The target was an abasic site processing protein from Bacteroidota: MCFQTELSLTYTQLENRFNAMFREGADYKSGKYSGFSHPRTPVIANRDPGTLEMMQWGLIPPWAKDTEIKKYTLNARLETLRSKPSFRDSVNRRCLVAASAFYEWQWLDPKGKKKQKYTLKLPGGEAFGLAGLWNTWTDRDTGEVMDTYTIITTEANELMSRIHNSKKRMPVLIDRGHETDWLENGEMVMQNDRLQATQDSQLTIPGKRTRQSTALK

The starting binder was a nanobody (VHH): QVQLVESGGGSVQAGGSLRLSCAASGNTRIIDAYGWFRQAPGKEREGVAALDTESGTPYYADSVKGRFTVSLDNAKNTVYLQMNSLKPEDTALYYCAASSHELLGGFGNLKLYDYWGQGTQVTVSA

Folding the sequences together gives this model.
């Protein structure tokens, strides 16, 4: 399952890549994101495809009485999301979740006690849009409004099935030329076959350690 | 959309065993976990055991560890609770529940479970 992503782009690079503008006052910070902390990250929603919105990772469905469910809605499985209570009301609320990388762990033993971390990127570090669903949730007690999203996952391709060997899942990377089609009508054209995987390694420098990566093909 | 039917409840003396069954039907492919809950008269419904359907990872309340075993027959879409060394305090109405979410360690959280059975009574006499 996809629980960690990265954006290494500047504010302006993101706006150019997605042909969209951040809202005034957006608090975008480049870096690595863990879904378990429910960060607000840049998203292009079909309600306003010219805007980069800061939405919280962890979709809260419209029927929820509190925010607890967000712990369990970081991903939505493509095969079942239309029927699942947490996602079925949001199937037409499509978004692109901006990323420059995501991470997965390969199990090195049957029980997953030893794991190898892999970084997944497009060639040249090209930014991409992950297919997602969004919902705007209103706290019934306080009136607070929260924009939230989930990342859609699918069955792993050959590369990702070797890397995410425990569950053999991958997020859906929408082909750049088809991002508008996804947002407007839900047509899903993937570019996952362009993914390149590197495993983390470390190179010790006098007084400091620097990470070094090895590609998996 | 998913229906759950429990069976196997009944009366037993302390130290005895019972096996509960829960047959799932309907759109079971959206189910990521099954859980067993119980409610004694005048008490809150509490989690007893649960099973993640993909990994097979079981979860147990401390009060039943080593005595109860949860299992799943995927071919029959039936989850079981084997209850051994039963005690009078195990007397309760037992419910089968199903979740469309992975448990992620929260197996006793009632809000995770979207589908519920009607319950089967277990009575353990001294």
């Amino acid at each position: 399952m996809c629980f960690q992503t990265e954006l290494s782009l500047t504010y302006t690079q993101l706006e150019n890549r997605f042909n969209a503008m951040f809202r005034e006052g957006a608090d975008y910070k480049s870096g690595k994101y863990s879904g378990f902390s429910h960060p607000r990250t840049p998203v292009i929603a079909n309600r306003d495809p010219g805007t980069l919105e800061m939405m919280q990772w962890g979709l809260i469905p419209p029927w929820a009485k509190d925010t607890e469910i967000k712990k369990y809605t970081l991903n939505a499985r493509l095969e079942t999301l239309r029927s699942k209570p947490s996602f079925r009301d949001s199937v037409n609320r499509r978004c692109l979740v901006a990323a420059s990388a995501f991470y997965e762990w390969q199990w090195l033993d049957p029980k997953g006690k030893k794991k190898q971390k892999y970084t997944l990127k497009l060639p040249g570090g090209e930014a991409f849009g992950l297919a997602g669903l969004w919902n705007t949730w209103t706290d019934r007690d306080t009136g607070e409004v929260m924009d939230t999203y989930t990342i859609i996952t699918t069955e792993a391709n050959e590369l990702m099935s070797r890397i995410h060997n425990s569950k053999k899942r991958m997020p859906v990377l929408i082909d750049r030329g088809h991002e508008t089609d996804w947002l407007e009508n839900g047509e899903m054209v993937m570019q996952n076959d362009r993914l390149q995987a590197t495993q983390d390694s470390q190179l010790t420098i006098p007084g400091k350690r620097t990470r070094q990566s090895t590609a998996l093909k | 959309q998913v229906q759950l039917v429990e069976s196997g409840g009944g009366s037993v003396q302390a130290g005895g065993s019972l096996r509960l069954s829960c047959a799932a039907s309907g759109n079971t492919r959206i189910i990521d976990a099954y859980g067993w809950f119980r409610q004694a008269p005048g008490k809150e419904r509490e989690g007893v055991a649960a099973l993640d359907t993909e990994s097979g990872t079981p979860y147990y309340a401390d009060s039943v560890k080593g005595r109860f075993t949860v299992s799943l027959d995927n071919a029959k879409n039936t989850v079981y609770l084997q209850m051994n060394s039963l005690k009078p305090e195990d007397t309760a109405l037992y419910y089968c529940a199903a979740s469309s979410h992975e448990l992620l360690g929260g197996f006793g959280n009632l809000k995770l479970y979207d589908y519920w059975g009607q319950g089967t009574q277990v009575t353990v006499s001294a």

The site centred on target Y72, in a helix, and the loop residues K84, P85 and S86. From the binder's CDR3, H101, L104 and L112 gathered around target Y72, while S100 and H101 hydrogen-bonded to the loop. In CDR1, I30 rested against target T80 and K84. Salt bridges joined binder D32, E54, E102 and K111 to target K84, R77, K167 and D66, respectively.

All structures and binding outcomes here were predicted from models of the complex, not measured. Residues are numbered sequentially along each chain, not by an antibody scheme. Each mutant of the binder was compared with its parent, the best design up to that point, and its changes were carried forward only if it did better.

## Mutant 1: D114→P

Binder D114, in CDR3, lay at the edge of target P85. With proline there, the modelled interface deteriorated sharply, and no reliable pose emerged. So little direct contact was at stake that proline's restriction of the CDR3 backbone, or the loss of the acid, seemed a likelier cause.

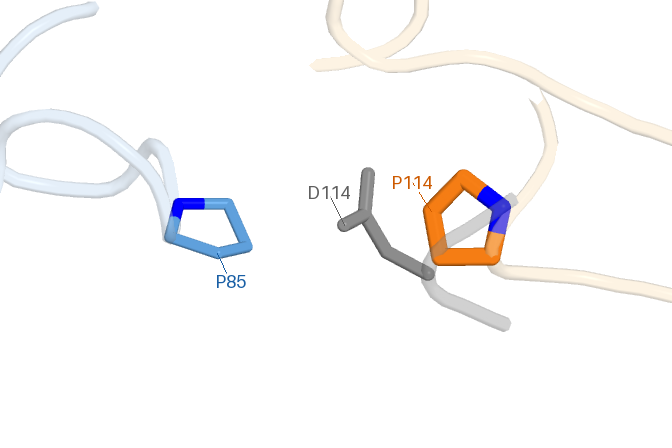
D114→P is shown beside target P85, with the old side chain gray, the new one orange and the target's residues blue. The close-ups each come from a single predicted structure, whose polar contacts are dashed; only those that persist from model to model count as bonds in the text.

## Mutant 2: N27→L/I30→D/L104→N/L112→I

In CDR1, N27 grazed target S83 and I30 leaned on target T80 and K84; in CDR3, both leucines met target Y72. This mutant was expected to be a much weaker binder and could not be placed with confidence. Polar replacements at 30 and 104 may have removed useful hydrophobic packing, although no change was isolated.

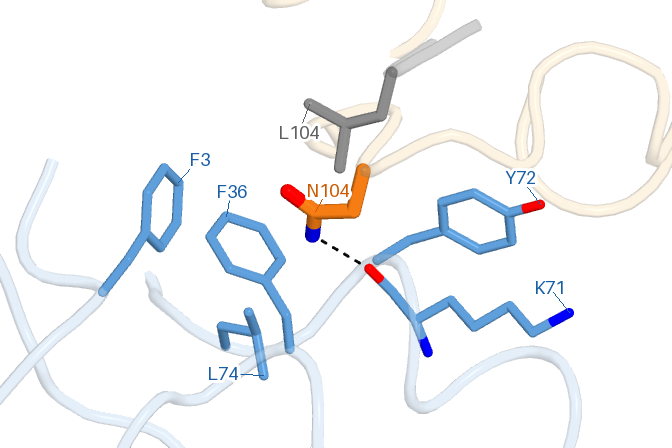
L104→N is shown among target F3, F36, K71, Y72 and L74.

## Mutant 3: S100→Y/L103→G/K111→I/L112→F

Binder S100 lay against target K84 and made a backbone hydrogen bond to it, while K111 paired with target D66. Target Y72 was contacted by binder L112 and, lightly, L103. The modelled interface deteriorated severely, leaving no dependable pose. Added bulk, a looser loop and a missing salt bridge could each have contributed.

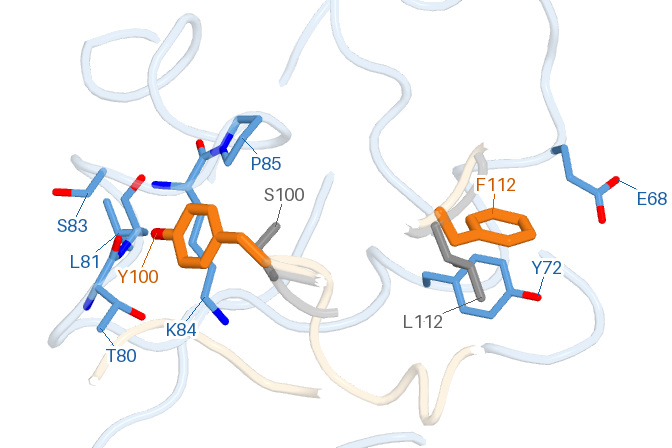
S100→Y and L112→F are overlaid on the parent's pose, near target Y72, K84 and P85.

## Mutant 4: S100→Y

Here only S100, the binder's contact with target K84, was replaced. A far weaker binder was predicted, with no trustworthy placement. The aromatic ring was probably too large for a position so close to the target loop. This change could have accounted for mutant 3, though that did not clear the other three.

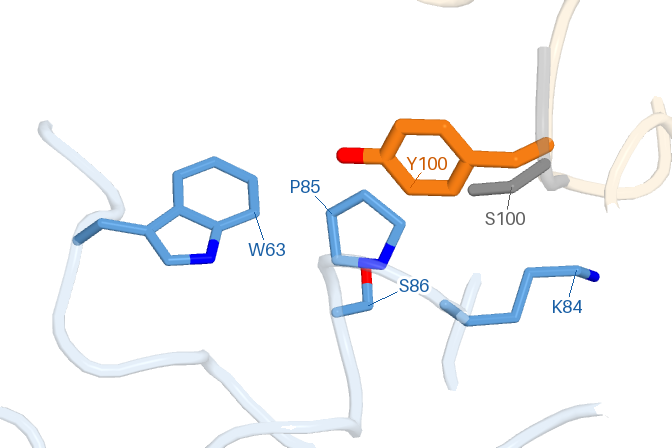
S100→Y appears with target W63, K84, P85 and S86.

## Mutant 5: N109→K

N109 in CDR3 brushed target E68 and Y72. The modelled interface was about as good with lysine, and the parent was retained. The new side chain came close to target K71, where repulsion between positive charges may have cancelled any benefit.

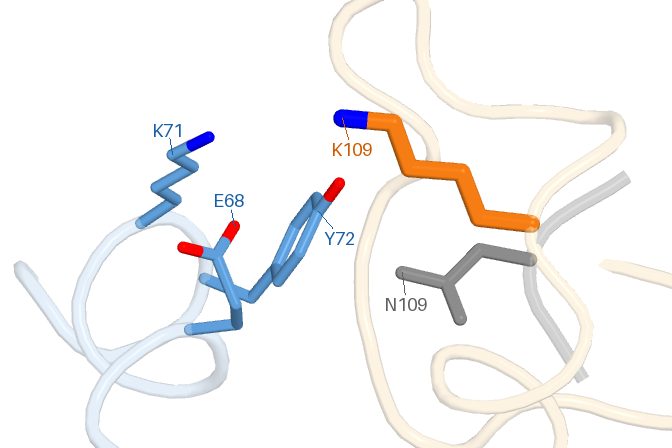
N109→K is drawn with target E68, K71 and Y72.

## Mutant 6: R29→V/S100→R/L112→Y/Y115→L

Binder R29 had marginal contact with target E79 and T80, as did Y115 with target P85. Binder S100 and L112 sat against target K84 and Y72, respectively. A large deterioration of the modelled interface followed, and the pose became uncertain. Arginine may have crowded position 100, as suspected for tyrosine, but the four effects could not be separated.

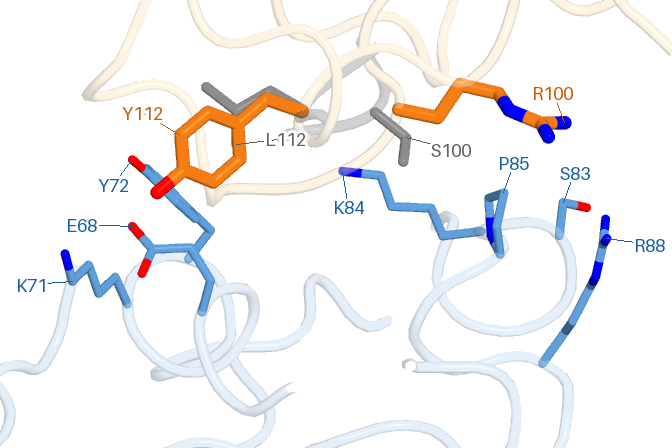
S100→R and L112→Y are superimposed on the parent's pose, near target Y72, K84 and P85.

## Mutant 7: L103→V

L103 in CDR3 only skimmed target Y72. The valine mutant was expected to bind much more weakly and had no convincing pose. The contacts did not explain this; perhaps the leucine supported the shape of CDR3 itself.

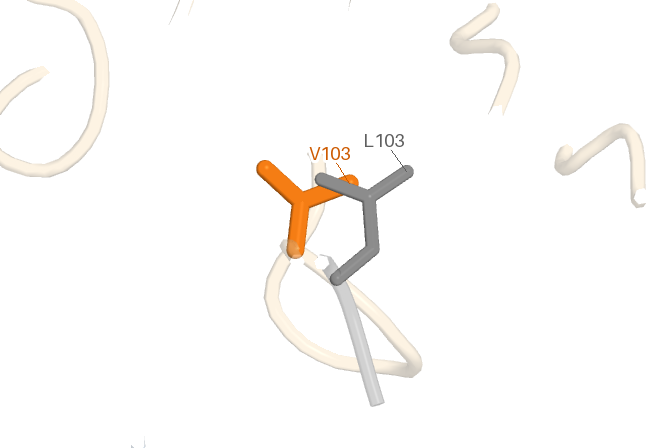
L103→V is shown with no target residue near enough to draw.

## Mutant 8: D114→K

This change reversed the charge of binder D114, on the fringe of target P85. The modelled interface deteriorated greatly, and the binder's position was left unresolved. Since lysine and proline fared alike, the aspartate itself probably mattered, possibly by organizing the base of CDR3.

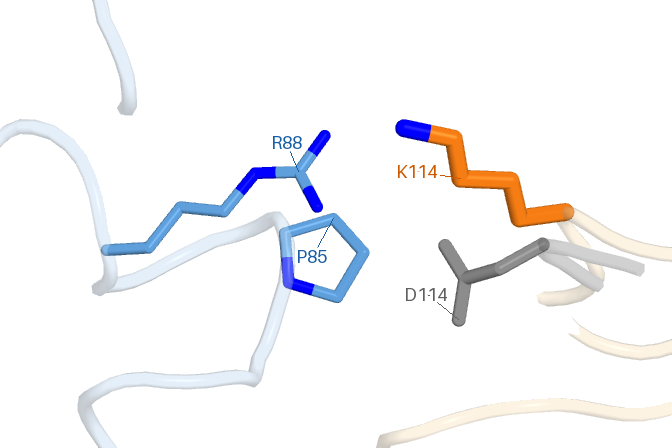
D114→K appears beside target P85 and R88.

## Mutant 9: L104→V

Binder L104 was one of the CDR3 residues resting on target Y72. Valine gave what was expected to be a far weaker binder, without a reliable pose. Hydrophobicity alone was apparently insufficient: the shorter, β-branched side chain may have lacked leucine's reach or strained the loop.

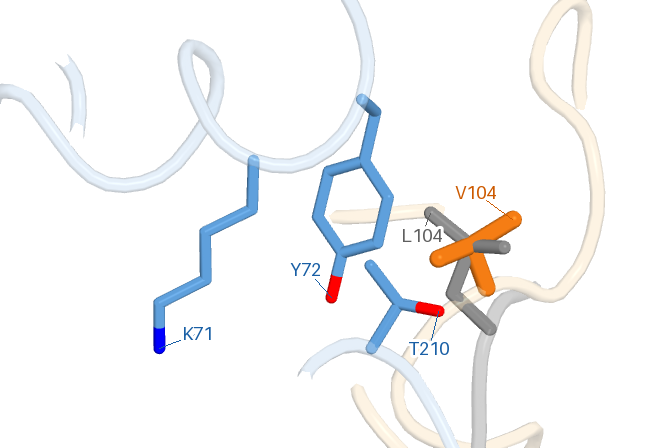
L104→V is shown with target K71, Y72 and T210.

## Mutant 10: G106→D

G106 in CDR3 made only glancing contact with target Y72. The modelled interface improved, and this mutant became the parent. D106 formed a hydrogen bond to target Y72. A carboxylate is a good acceptor for a tyrosine hydroxyl, so the gain plausibly came from adding a polar bond to a residue already held by packing.

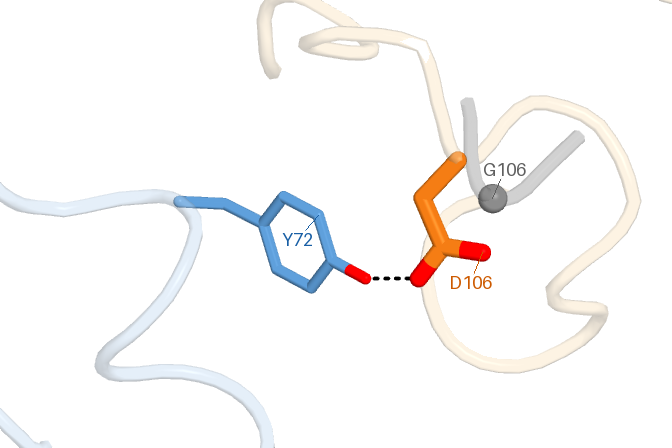
G106→D is drawn next to target Y72.

## Mutant 11: S55→D

S55 in CDR2 had no consistent contact with the target. Predicted binding was essentially unchanged, so the change was not kept. D55 just reached target K167, and binder D52 gained a salt bridge to that lysine, but binder L104 lost its packing against target Y72. The gain and loss may have offset each other.

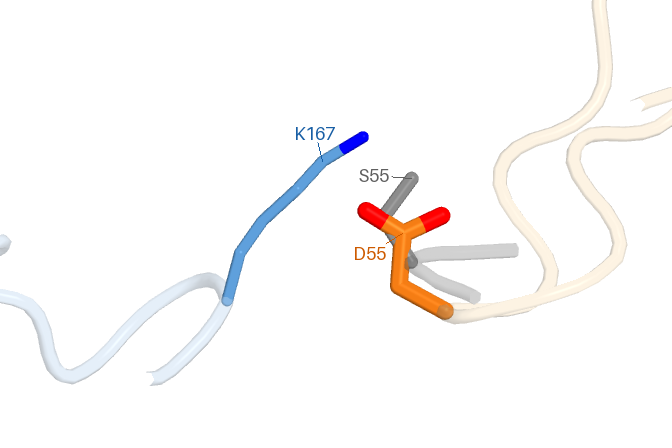
S55→D is shown near target K167.

## Mutant 12: T28→I

T28 in CDR1 did not steadily engage the target. The modelled interface neither improved nor deteriorated appreciably, and the parent stood. Isoleucine found no lasting partner either, which probably explained the indifference.

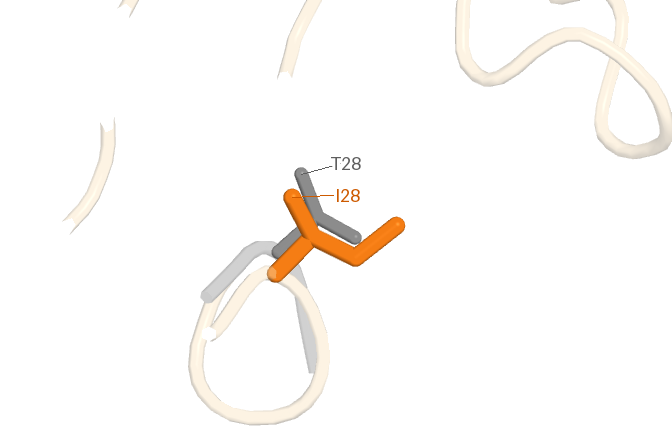
T28→I appears with no target residue within drawing distance.

## Mutant 13: R29→D/E54→L/S55→D/S100→T

In the parent, R29 hydrogen-bonded to the backbone of target E79, E54 paired with target R77, S55 had no steady partner, and S100 held target K84. The combination was expected to be a stronger binder, and all four changes passed into the new parent.

D29 lightly touched target R77 and T80, L54 lay against target R77, and D55 against target K167. T100 kept the backbone hydrogen bond to target K84 and shifted its packing to target P85. Binder E102 lost a salt bridge to target R77, and L104 lost its packing with target Y72. Threonine's small extra methyl may have suited the proline ring, and leucine the arginine's aliphatic stem, but no single change could be credited. S55→D alone had made little difference.

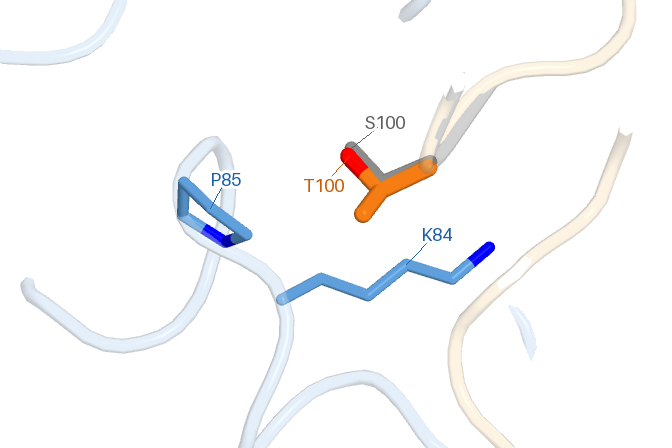
S100→T is shown with target K84 and P85.

## Mutant 14: D52→H/H101→R/L104→I/L112→I

Binder H101 nestled against target I69 and Y72 and hydrogen-bonded to target S86. D52 grazed target K167, L104 now contacted target F3, and L112 remained on target Y72. The modelled interface deteriorated heavily, with no credible pose. Replacing the histidine that linked helix and loop was a plausible cause, though β-branching at 104, as in mutant 9, or either other change could have contributed.

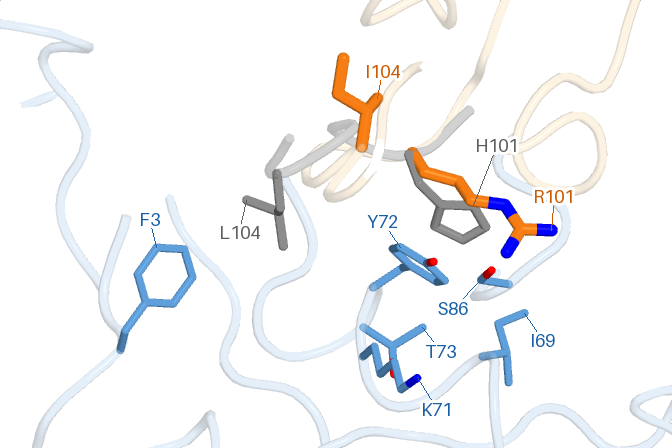
H101→R and L104→I appear among target F3, I69, Y72 and S86.

## Mutant 15: N109→K

In the current parent, binder N109 hydrogen-bonded to target Y72. With lysine, the modelled interface improved, and the change was carried forward. K109 itself only brushed target E68 and Y72, but binder L104 gained packing against target K71 and Y72, and D106 gained a salt bridge to target K71.

The same change had been neutral in mutant 5, where it approached that target lysine. D106 may now have balanced the local charge, although the changes from mutant 13 were also present.

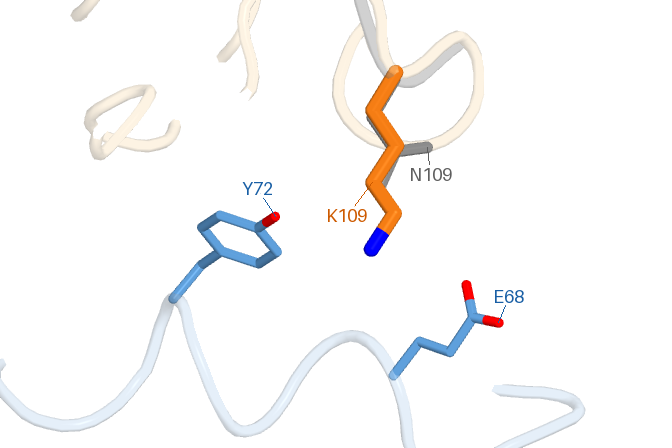
N109→K is drawn beside target E68 and Y72.

## Mutant 16: I30→L/L54→I/L103→A/K109→F

Binder I30 rested on target S83 and K84, and L54 on target R77. L103 and K109 lightly touched target Y72, with K109 also reaching target E68. A much weaker binder was expected, and no clear pose was found. Shortening L103 was one suspect, given mutant 7, but the other changes were not tested alone.

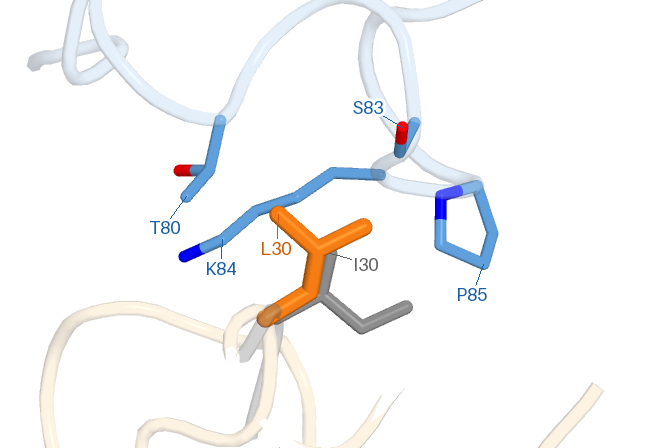
I30→L is overlaid on the parent's pose, with target T80, S83, K84 and P85.

## The resulting design

Mutant 15 was the best overall and was expected to be a far stronger binder than the starting nanobody, with a confidently modelled interface. It carried R29→D/E54→L/S55→D/S100→T/G106→D/N109→K.

Its sequence was: QVQLVESGGGSVQAGGSLRLSCAASGNTDIIDAYGWFRQAPGKEREGVAALDTLDGTPYYADSVKGRFTVSLDNAKNTVYLQMNSLKPEDTALYYCAASTHELLGDFGKLKLYDYWGQGTQVTVSA

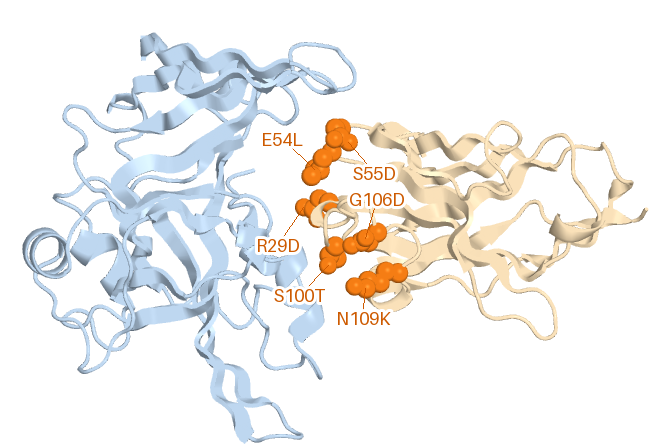
The whole final complex is shown with the target pale blue, the binder pale orange and the side chains that differ from the start as orange spheres.

The predictions favored a CDR3 that surrounded target Y72 with both packing and polar contacts. That meant leucines at binder 104 and 112, a histidine at 101 that also reached target I69 and S86, and an aspartate at 106 bonding to target Y72 and K71. Lysine at 109 helped only in the later background, which included D106. At the target's K84–P85 loop, the models favored a small residue at binder 100, serine or threonine, with I30 lying against target S83 and K84.

Around this core, the preferred design complemented the target's charges. Binder D32 paired with target R77 and K84, D55 and E102 with target K167, and K111 with target D66 and E68. Target R77 also accepted nonpolar packing from binder L54, so a charged target residue did not require every partner to be charged.

The predictions argued against bulk at binder 100, valine at 103 or 104, and proline or lysine in place of D114. Sparse contact was a poor guide to what could be changed safely, since L103 and D114 hardly met the target yet were highly sensitive. Changes at binder 30, 101, 111 and 112 appeared only in unfavorable combinations, so their individual tolerance remained unknown.